# Shaping an antibody against a phosphopantetheine attachment site

A leucine on a helix near the target's C-terminus offers an antibody two things at once: a nonpolar side chain to rest against and a backbone to hydrogen-bond with. The target is a phosphopantetheine attachment site domain from Bacillaceae, and the binder is an antibody Fv. All structures and binding changes here are computed by structure prediction, not measured at the bench.

Target sequence: MESTKHKILSLLSSEHSGVFPIEQIQEHLTLFEIGFDSVRYMEFIVLVEEMLNIEYPDNLLDIDSSMTVREIISTVLTVDV

Starting design: VH: QVQLKESGPGLVAPSQSLSITCTVSGFSLTSYEINWVRQPPEKGLEWLGMIDDDGIKDYNSALKSRLSITKDNSKSQVFLKMNSLQTDDTARYYCAMAPTGGGLLYWGQGTLVTVSA VL: NIMMTQSPSSLAVSAGEKVTMSCKSSQSLLNLDYNKEFLAWYQQKPGQSPKLLIYWASTRFSGVPDRFTGSGSGTDFTLTINSVQTEDLAVYYCHQLQPPSTFGGGTKLEIK

In silico complex, binder last:
């Protein structure tokens, strides 16, 4: 069974909202380093909301230069519960 | 509907081993880590160790030689084993779940373990 | 191991008062992989399991009232309760999240 972490990485990949294949998405990279901007980030959020059937908190809708893939994984896992 | 429940022996004689099972529901052990924490009566919290979503383990350095944490993802169970118990190991033992890099989001009710001759 | 020191060990206040409590670590809690302070706060009411209040030093967990505010960075952290309620009677623990993780000794809050 596919883990929620793997599903999140898939949504960040070129298969969905991102620029790079899933194999190139390393957890220590920032969202900017994997080619995200505010438009791609909002698309990712919509996909997460659909996948997990949740509403993402309003205070987490803005992207900034320090956001890493690790932070995003942990945030989504925290919101999912 | 996140739930964690510890099940342990209650009373253990000194020098014996402790085995506690944490049974979880409402989340997958392939997505979250489980931490073990104990609390002696009238005292504070002490972290014992953890097993992450990939099965990687880490332990309290002072207790590491006596601890073993394992899990069975398909049964939604995590196991704590602690060897060579003494009376100062008397405590309430908790399991708690966290995302990697996050806080302990949900805790079980804990199970009291009394070490007495 | 990272040492965690909480102060004061206990305090008593009237309902409606503002309370601050301190947590200090022996080394920086900034995690560069997350770019977050790896510090959490828990509330433990009498007879209950701990409950998460704050993670990453200042982020409130879901359902935690706005009166609870976490702040600080590096080695110095503070939990503030803006207007203490009678149900806030508890012991509060800080927790550093870098494995192997460690808890502070706790601050007991009593309501007059």
């Amino acid at each position: 069974m596919e883990s929620t972490k793997h599903k999140i990485l898939s949504l960040l990949s070129s298969e969905h909202s991102g620029v790079f294949p899933i194999e190139q998405i390393q957890e220590h990279l920032t969202l900017f380093e994997i080619g995200f901007d505010s438009v791609r980030y909002m698309e990712f959020i919509v996909l997460v909301e659909e996948m997990l059937n949740i509403e993402y908190p309003d205070n987490l809708l803005d992207i900034d230069s320090s956001m890493t893939v690790r932070e995003i994984i942990s945030t989504v896992l925290t919101v999912d519960v | 509907q996140v739930q964690l429940k510890e099940s342990g022996p209650g009373l253990v004689a000194p020098s014996q081993s402790l085995s506690i099972t944490c049974t979880v529901s409402g989340f997958s052990l392939t997505s979250y880590e489980i931490n073990w924490v104990r609390q002696p009566p009238e005292k504070g919290l002490e972290w014992l160790g953890m097993i992450d979503d990939d099965g990687i383990k880490d332990y309290n350095s002072a207790l590491k030689s006596r601890l073993s944490i394992t899990k069975d993802n398909s049964k939604s169970q995590v196991f704590l084993k602690m060897n060579s118990l003494q009376t100062d190991d008397t405590a309430r033992y908790y399991c708690a779940m966290a995302p990697t890099g996050g806080g302990l989001l949900y805790w079980g009710q804990g199970t009291l373990v009394t070490v007495s001759a | 191991n990272i040492m965690m020191t909480q102060s004061p060990s206990s305090l008593a206040v009237s309902a409606g008062e503002k309370v601050t409590m301190s947590c200090k670590s022996s080394q920086s809690l900034l995690n560069l992989d997350y770019n977050k302070e790896f510090l959490a706060w828990y509330q433990q009411k009498p007879g209950q399991s701990p409950k998460l209040l704050i993670y990453w030093a200042s982020t409130r967990f879901s359902g935690v009232p706005d009166r609870f505010t976490g702040s600080g960075s590096g080695t110095d952290f503070t939990l503030t309760i803006n207007s203490v309620q009678t149900e806030d009677l508890a012991v509060y623990y800080c927790h550093q999240l870098q494995p192997p993780s460690t808890f502070g000794g706790g601050t007991k809050l009593e309501i007059k």

HC and LC mark the binder's heavy and light chains, each numbered sequentially rather than by an antibody convention.

That leucine is target Leu77. At the start, the HC meets it along with target Ser74, Thr78, Val81 and Thr4. The LC covers target Ser66, Thr68, Arg70, Glu71, Ser74 and Thr78, with salt bridges from LC Asp33 to Arg70 and from LC Lys36 to Glu71. Each trial makes one replacement in the parent, the best design so far.

## The heavy-chain loops CDR-H1 and CDR-H3

Problem 1. What does HC Tyr32→Arg, in CDR-H1, do to the design?

Solution. It ranks far lower than the parent. The tyrosine lies against target Leu77 and Val81 and hydrogen-bonds to the Leu77 backbone. With arginine, the prediction finds no reliable placement, so there are no new contacts to read. A flexible, charged chain is probably a poor substitute for a ring on this nonpolar patch.

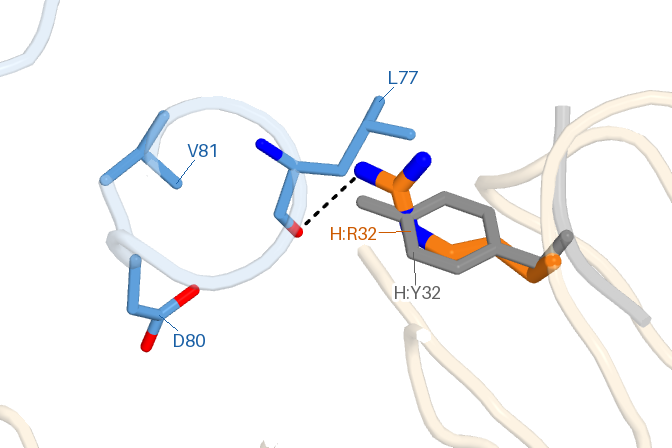
HC Tyr32→Arg, with the old side chain in gray, the new one in orange, and target Leu77, Asp80 and Val81 in blue. Only one of the repeated predictions is pictured each time, with dashes for its possible hydrogen bonds; the description keeps to bonds found in a majority of the models.

Problem 2. How does HC Ser31→Asp fare, one position earlier in the loop?

Solution. It comes out ahead in the prediction and becomes the parent. Serine hydrogen-bonds to both the side chain and the backbone of target Thr4. Aspartate keeps those bonds and also rests against that threonine. The closer fit may explain the gain, and a carboxylate is generally a good acceptor for the exposed amides where a helix begins.

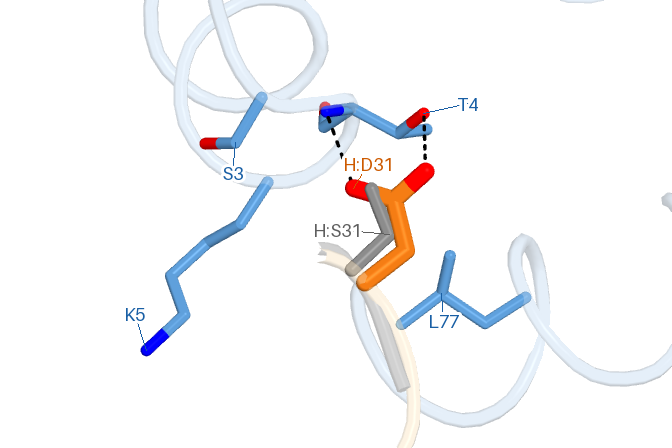
HC Ser31→Asp beside target Ser3, Thr4, Lys5 and Leu77.

Problem 3. What follows from HC Pro99→Asn in CDR-H3?

Solution. Predicted affinity is far lower, and proline stays. Asparagine trades the ring's contact with target Leu77 for hydrogen bonds to target Ser74 and Thr78. LC Tyr34 gains contact with Ser74, but HC Val2, LC Trp56 and LC Phe61 lose their packing against target Val81, Glu71 and Thr78, respectively. The new bonds seem to come at the expense of the wider fit.

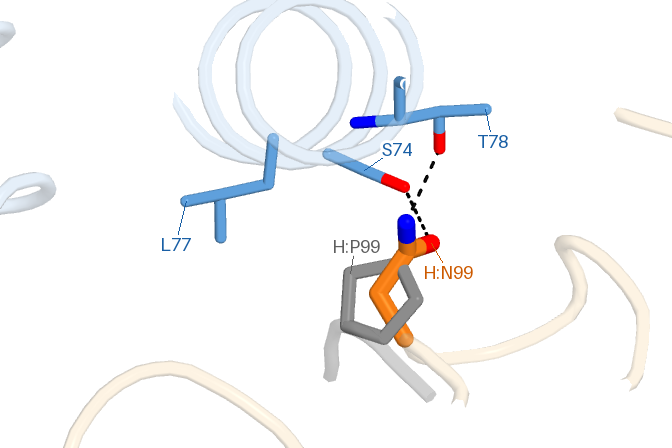
HC Pro99→Asn with target Ser74, Leu77 and Thr78.

Problem 4. How does HC Tyr32→Trp, a larger ring in CDR-H1, compare with the parent?

Solution. It underperforms badly in silico and is dropped. Tyrosine's hydrogen bond to target Leu77 and its fit against Leu77 and Val81 give way to a complex too uncertain to interpret. Being aromatic is apparently not enough: the indole may be too bulky, or hold its hydrogen-bond donor at an unsuitable angle.

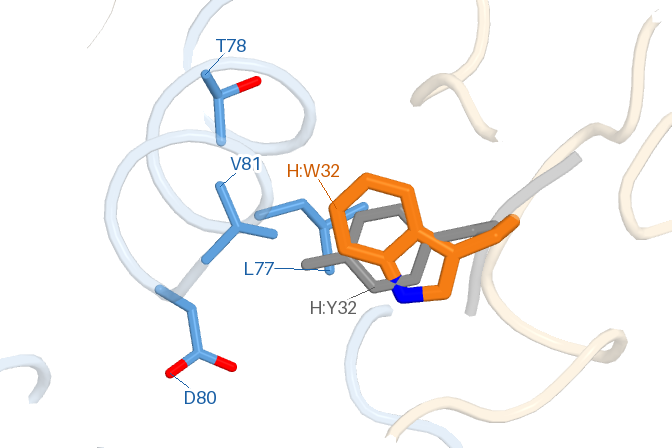
HC Tyr32→Trp near target Leu77, Thr78, Asp80 and Val81.

Problem 5. What is the effect of HC Glu33→Ser, which removes a charge from CDR-H1?

Solution. The design ranks about level, and the parent stands. Neither residue holds a lasting contact with the target, which may be why size and charge make so little difference.

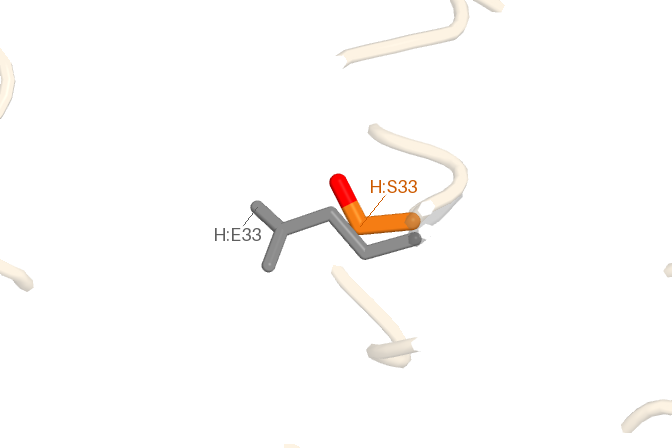
HC Glu33→Ser, with no target residue near enough to draw.

Problem 6. Where does HC Tyr32→Met, a flexible nonpolar replacement, leave the design?

Solution. It is far inferior by the score, so tyrosine remains. Methionine still touches target Leu77, as HC Asp31 now does too, but the bond to the Leu77 backbone and the contact with target Val81 are gone. Together with arginine and tryptophan, this suggests that the site favors tyrosine's particular combination of ring shape and hydroxyl.

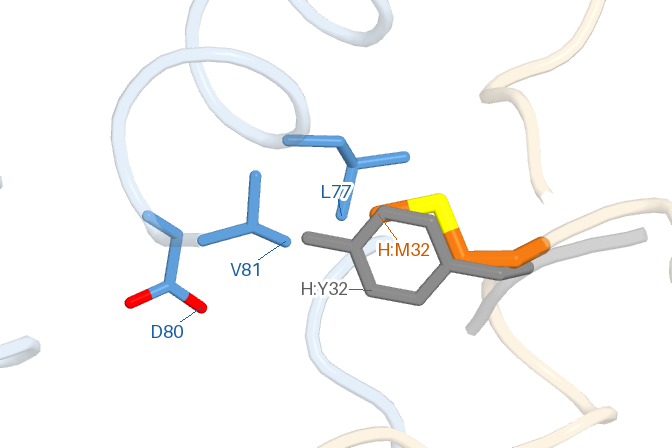
HC Tyr32→Met beside target Leu77, Asp80 and Val81.

## The light-chain loop CDR-L1

Problem 7. What happens with LC Tyr34→Lys?

Solution. It comes out far behind in the prediction and is discarded. In the parent, the ring lies against target Arg70, whereas the lysine variant yields no trustworthy arrangement. Aromatic rings stack well on arginine, so a plausible cause is the exchange of that contact for repulsion between positive charges.

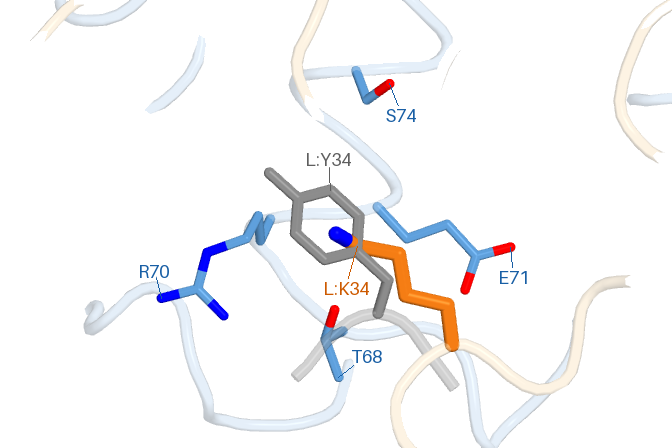
LC Tyr34→Lys with target Thr68, Arg70, Glu71 and Ser74.

Problem 8. How does the neighboring replacement LC Asn35→Tyr fare?

Solution. Predicted affinity is essentially unchanged, and asparagine is kept. Both side chains rest against Ser66 in a target loop. The larger ring finds no additional partner, which would explain the tie.

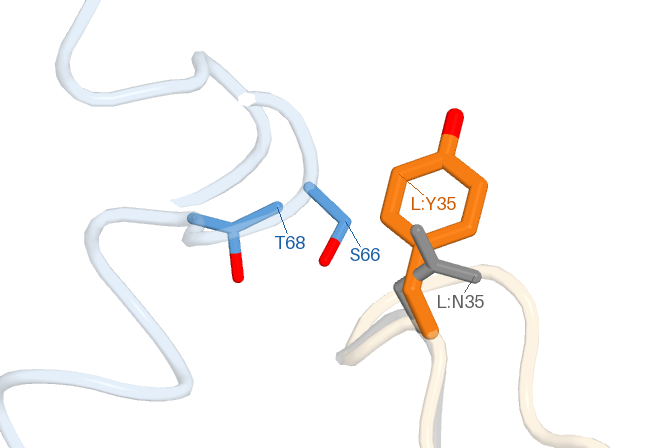
LC Asn35→Tyr near target Ser66 and Thr68.

## The target's N-terminus and the light-chain framework

Problem 9. What comes of HC Thr30→Ser in CDR-H1?

Solution. It performs about like the parent in silico and is not adopted. Threonine only grazes target Ser3, and serine does the same. The missing methyl group appears to have contributed little.

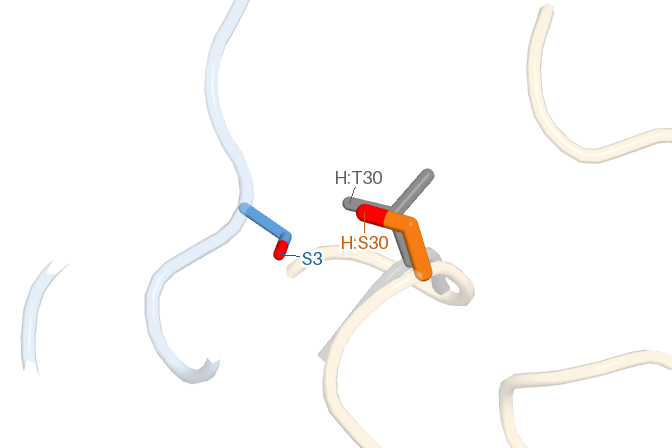
HC Thr30→Ser beside target Ser3.

Problem 10. How does HC Asp53→Glu, a longer acid in CDR-H2, rank?

Solution. It ranks about the same, so aspartate stays. Extra reach might in principle allow a salt bridge to target Lys5, but either acid merely brushes that lysine.

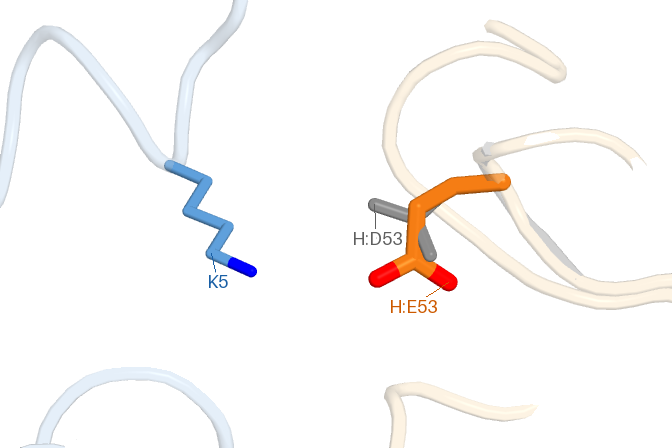
HC Asp53→Glu beside target Lys5.

Problem 11. What does LC Tyr55→Leu do in the framework?

Solution. Predicted affinity is lower, and the parent is retained. Tyrosine sits against target Thr78, which the shorter leucine hardly reaches. Packing is also lost between LC Asp33 and target Arg70 and between LC Trp56 and target Glu71, although LC Tyr34 picks up target Ser74. This framework ring probably helps seat the LC along the helix.

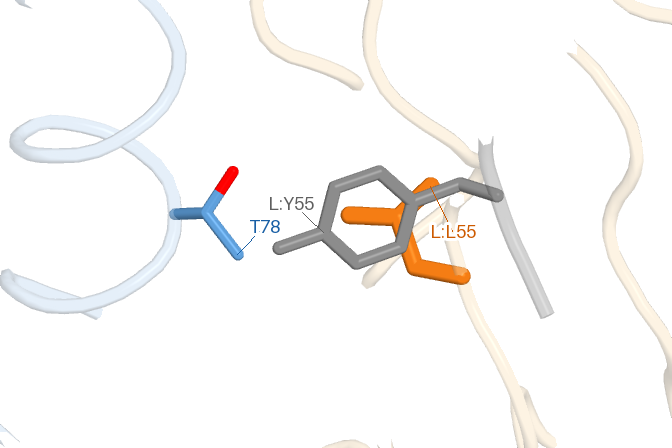
LC Tyr55→Leu with target Thr78.

Problem 12. What is the result of HC Thr30→Ile in CDR-H1?

Solution. It outperforms the parent in silico and is carried forward alongside HC Asp31. Where threonine only skims target Ser3, isoleucine settles against both Ser3 and target Met1. Since serine made no real difference here, the gain likely comes from a larger nonpolar side chain reaching the target's N-terminus.

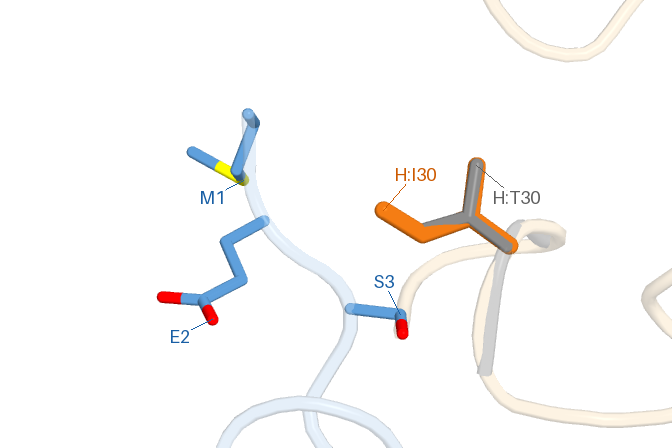
HC Thr30→Ile near target Met1, Glu2 and Ser3.

## The loops facing the target's helices

Problem 13. How does the design respond to HC Thr100→Pro in CDR-H3?

Solution. It ranks higher and becomes the parent. The backbone hydrogen bond to target Ser74 survives, and the new ring lies against target Leu77, taking over that contact from HC Pro99. HC Met97 also comes to rest on target Val81. Proline may both supply nonpolar surface and stiffen the loop in a suitable shape.

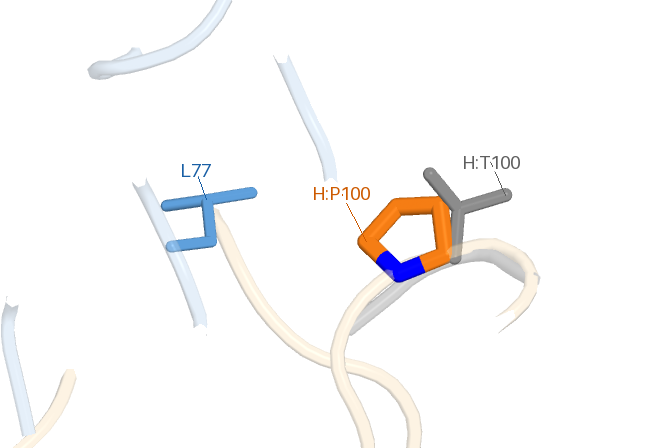
HC Thr100→Pro beside target Leu77.

Problem 14. What happens when LC Tyr34→Phe removes a hydroxyl from CDR-L1?

Solution. The two designs are roughly even by the score, and tyrosine stays. Either ring lies against target Arg70 and Glu71. Set beside the lysine trial, this suggests that the ring does the work here and the hydroxyl is dispensable.

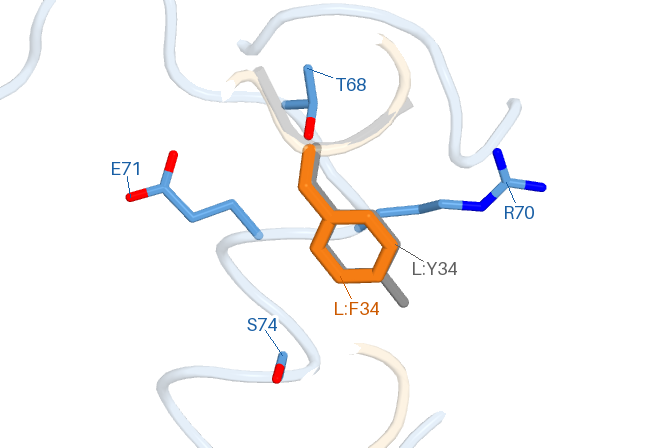
LC Tyr34→Phe with target Thr68, Arg70, Glu71 and Ser74.

Problem 15. Where does HC Asp54→Tyr, in CDR-H2, place the design?

Solution. It comes out behind in the prediction and is set aside. Aspartate scarcely meets target Lys5, whereas tyrosine hydrogen-bonds to it, and HC Asp53 gains a salt bridge to the same lysine. These apparently favorable contacts do not explain the decline.

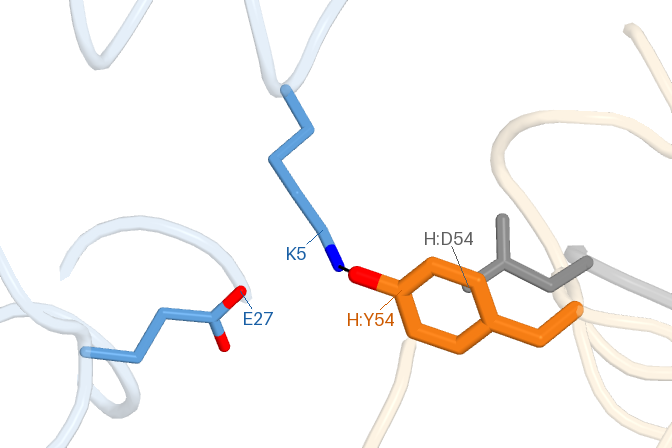
HC Asp54→Tyr near target Lys5 and Glu27.

Problem 16. What does HC Pro99→Asn do now that HC Pro100 is its neighbor?

Solution. It again ranks far lower and is not kept. In this parent, HC Pro99 only lightly touches target Ser74, Leu77 and Thr78. Asparagine hydrogen-bonds to Ser74 and Thr78, but HC Pro100, LC Tyr34 and LC Asn35 lose their packing against target Leu77, Glu71 and Ser66, respectively. A proline that touches so little yet matters so much probably acts by shaping the loop.

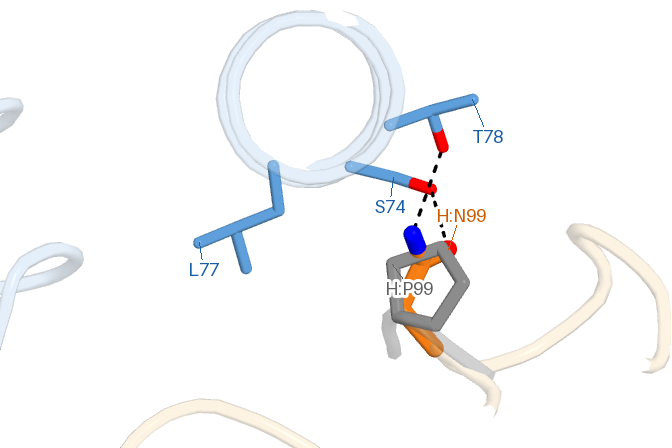
HC Pro99→Asn beside target Ser74, Leu77 and Thr78.

Problem 17. How does HC Pro100→Ala compare with the parent?

Solution. It underperforms in silico, so proline remains. Alanine preserves the backbone bond to target Ser74 but gives up target Leu77. HC Pro99 regains that contact, while HC Met97 leaves target Val81. This is the pattern seen with threonine, suggesting that proline's advantage lies in its ring rather than in the bond all three residues make.

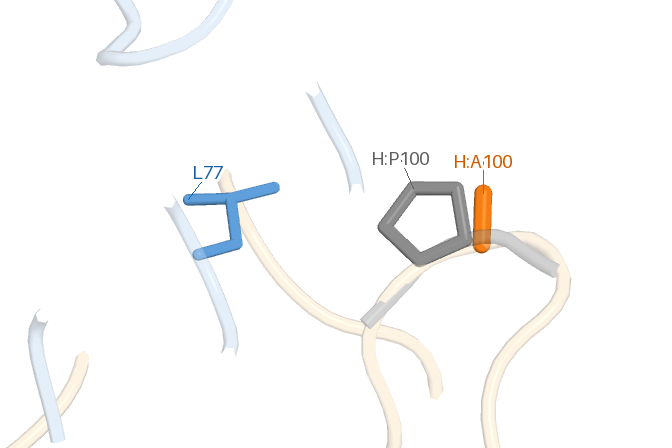
HC Pro100→Ala with target Leu77.

## The whole interface

The best design is the one from trial 13, carrying HC Thr30→Ile/Ser31→Asp/Thr100→Pro with an unchanged LC. It ranks far higher than the start, and its interface is predicted with confidence.

Final design: VH: QVQLKESGPGLVAPSQSLSITCTVSGFSLIDYEINWVRQPPEKGLEWLGMIDDDGIKDYNSALKSRLSITKDNSKSQVFLKMNSLQTDDTARYYCAMAPPGGGLLYWGQGTLVTVSA VL: NIMMTQSPSSLAVSAGEKVTMSCKSSQSLLNLDYNKEFLAWYQQKPGQSPKLLIYWASTRFSGVPDRFTGSGSGTDFTLTINSVQTEDLAVYYCHQLQPPSTFGGGTKLEIK

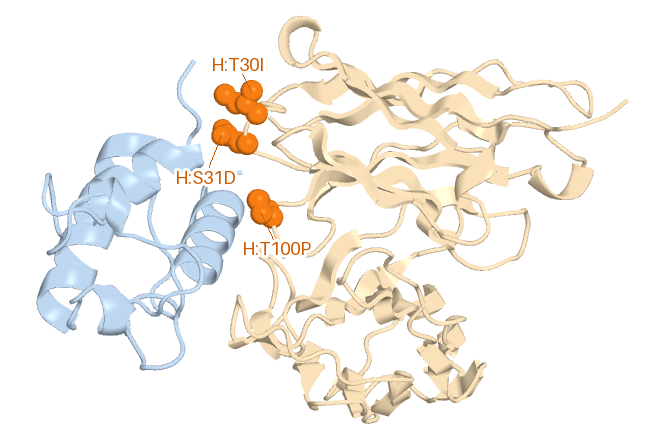
The final complex, with the target in pale blue, the binder in pale orange, and the side chains that differ from the start as orange spheres.

Around target Leu77 and Val81, the predictions favor closely fitted rings. Tyrosine is preferred at HC 32, where it combines packing with a hydrogen bond to the target backbone. Proline is preferred at HC 99, probably for loop shape, and at HC 100, where it meets Leu77. At the target's N-terminus, they favor a nonpolar isoleucine at HC 30 against Met1 and a hydrogen-bonding aspartate at HC 31 against Thr4.

On the LC, the predictions favor an aromatic ring at position 34, either tyrosine or phenylalanine, against target Arg70 and Glu71, and tyrosine at position 55 against target Thr78. The salt bridges from LC Asp33 and Lys36 are present in the final model, though no trial replaces those residues. HC 33, HC 53 and LC 35 tolerate the replacements tried without benefiting.

The predictions disfavor arginine, tryptophan or methionine at HC 32, lysine beside target Arg70, leucine at LC 55 and alanine at HC 100. They also caution against pursuing hydrogen bonds for their own sake: asparagine at HC 99 and tyrosine at HC 54 both add polar contacts, yet both lower the predicted affinity.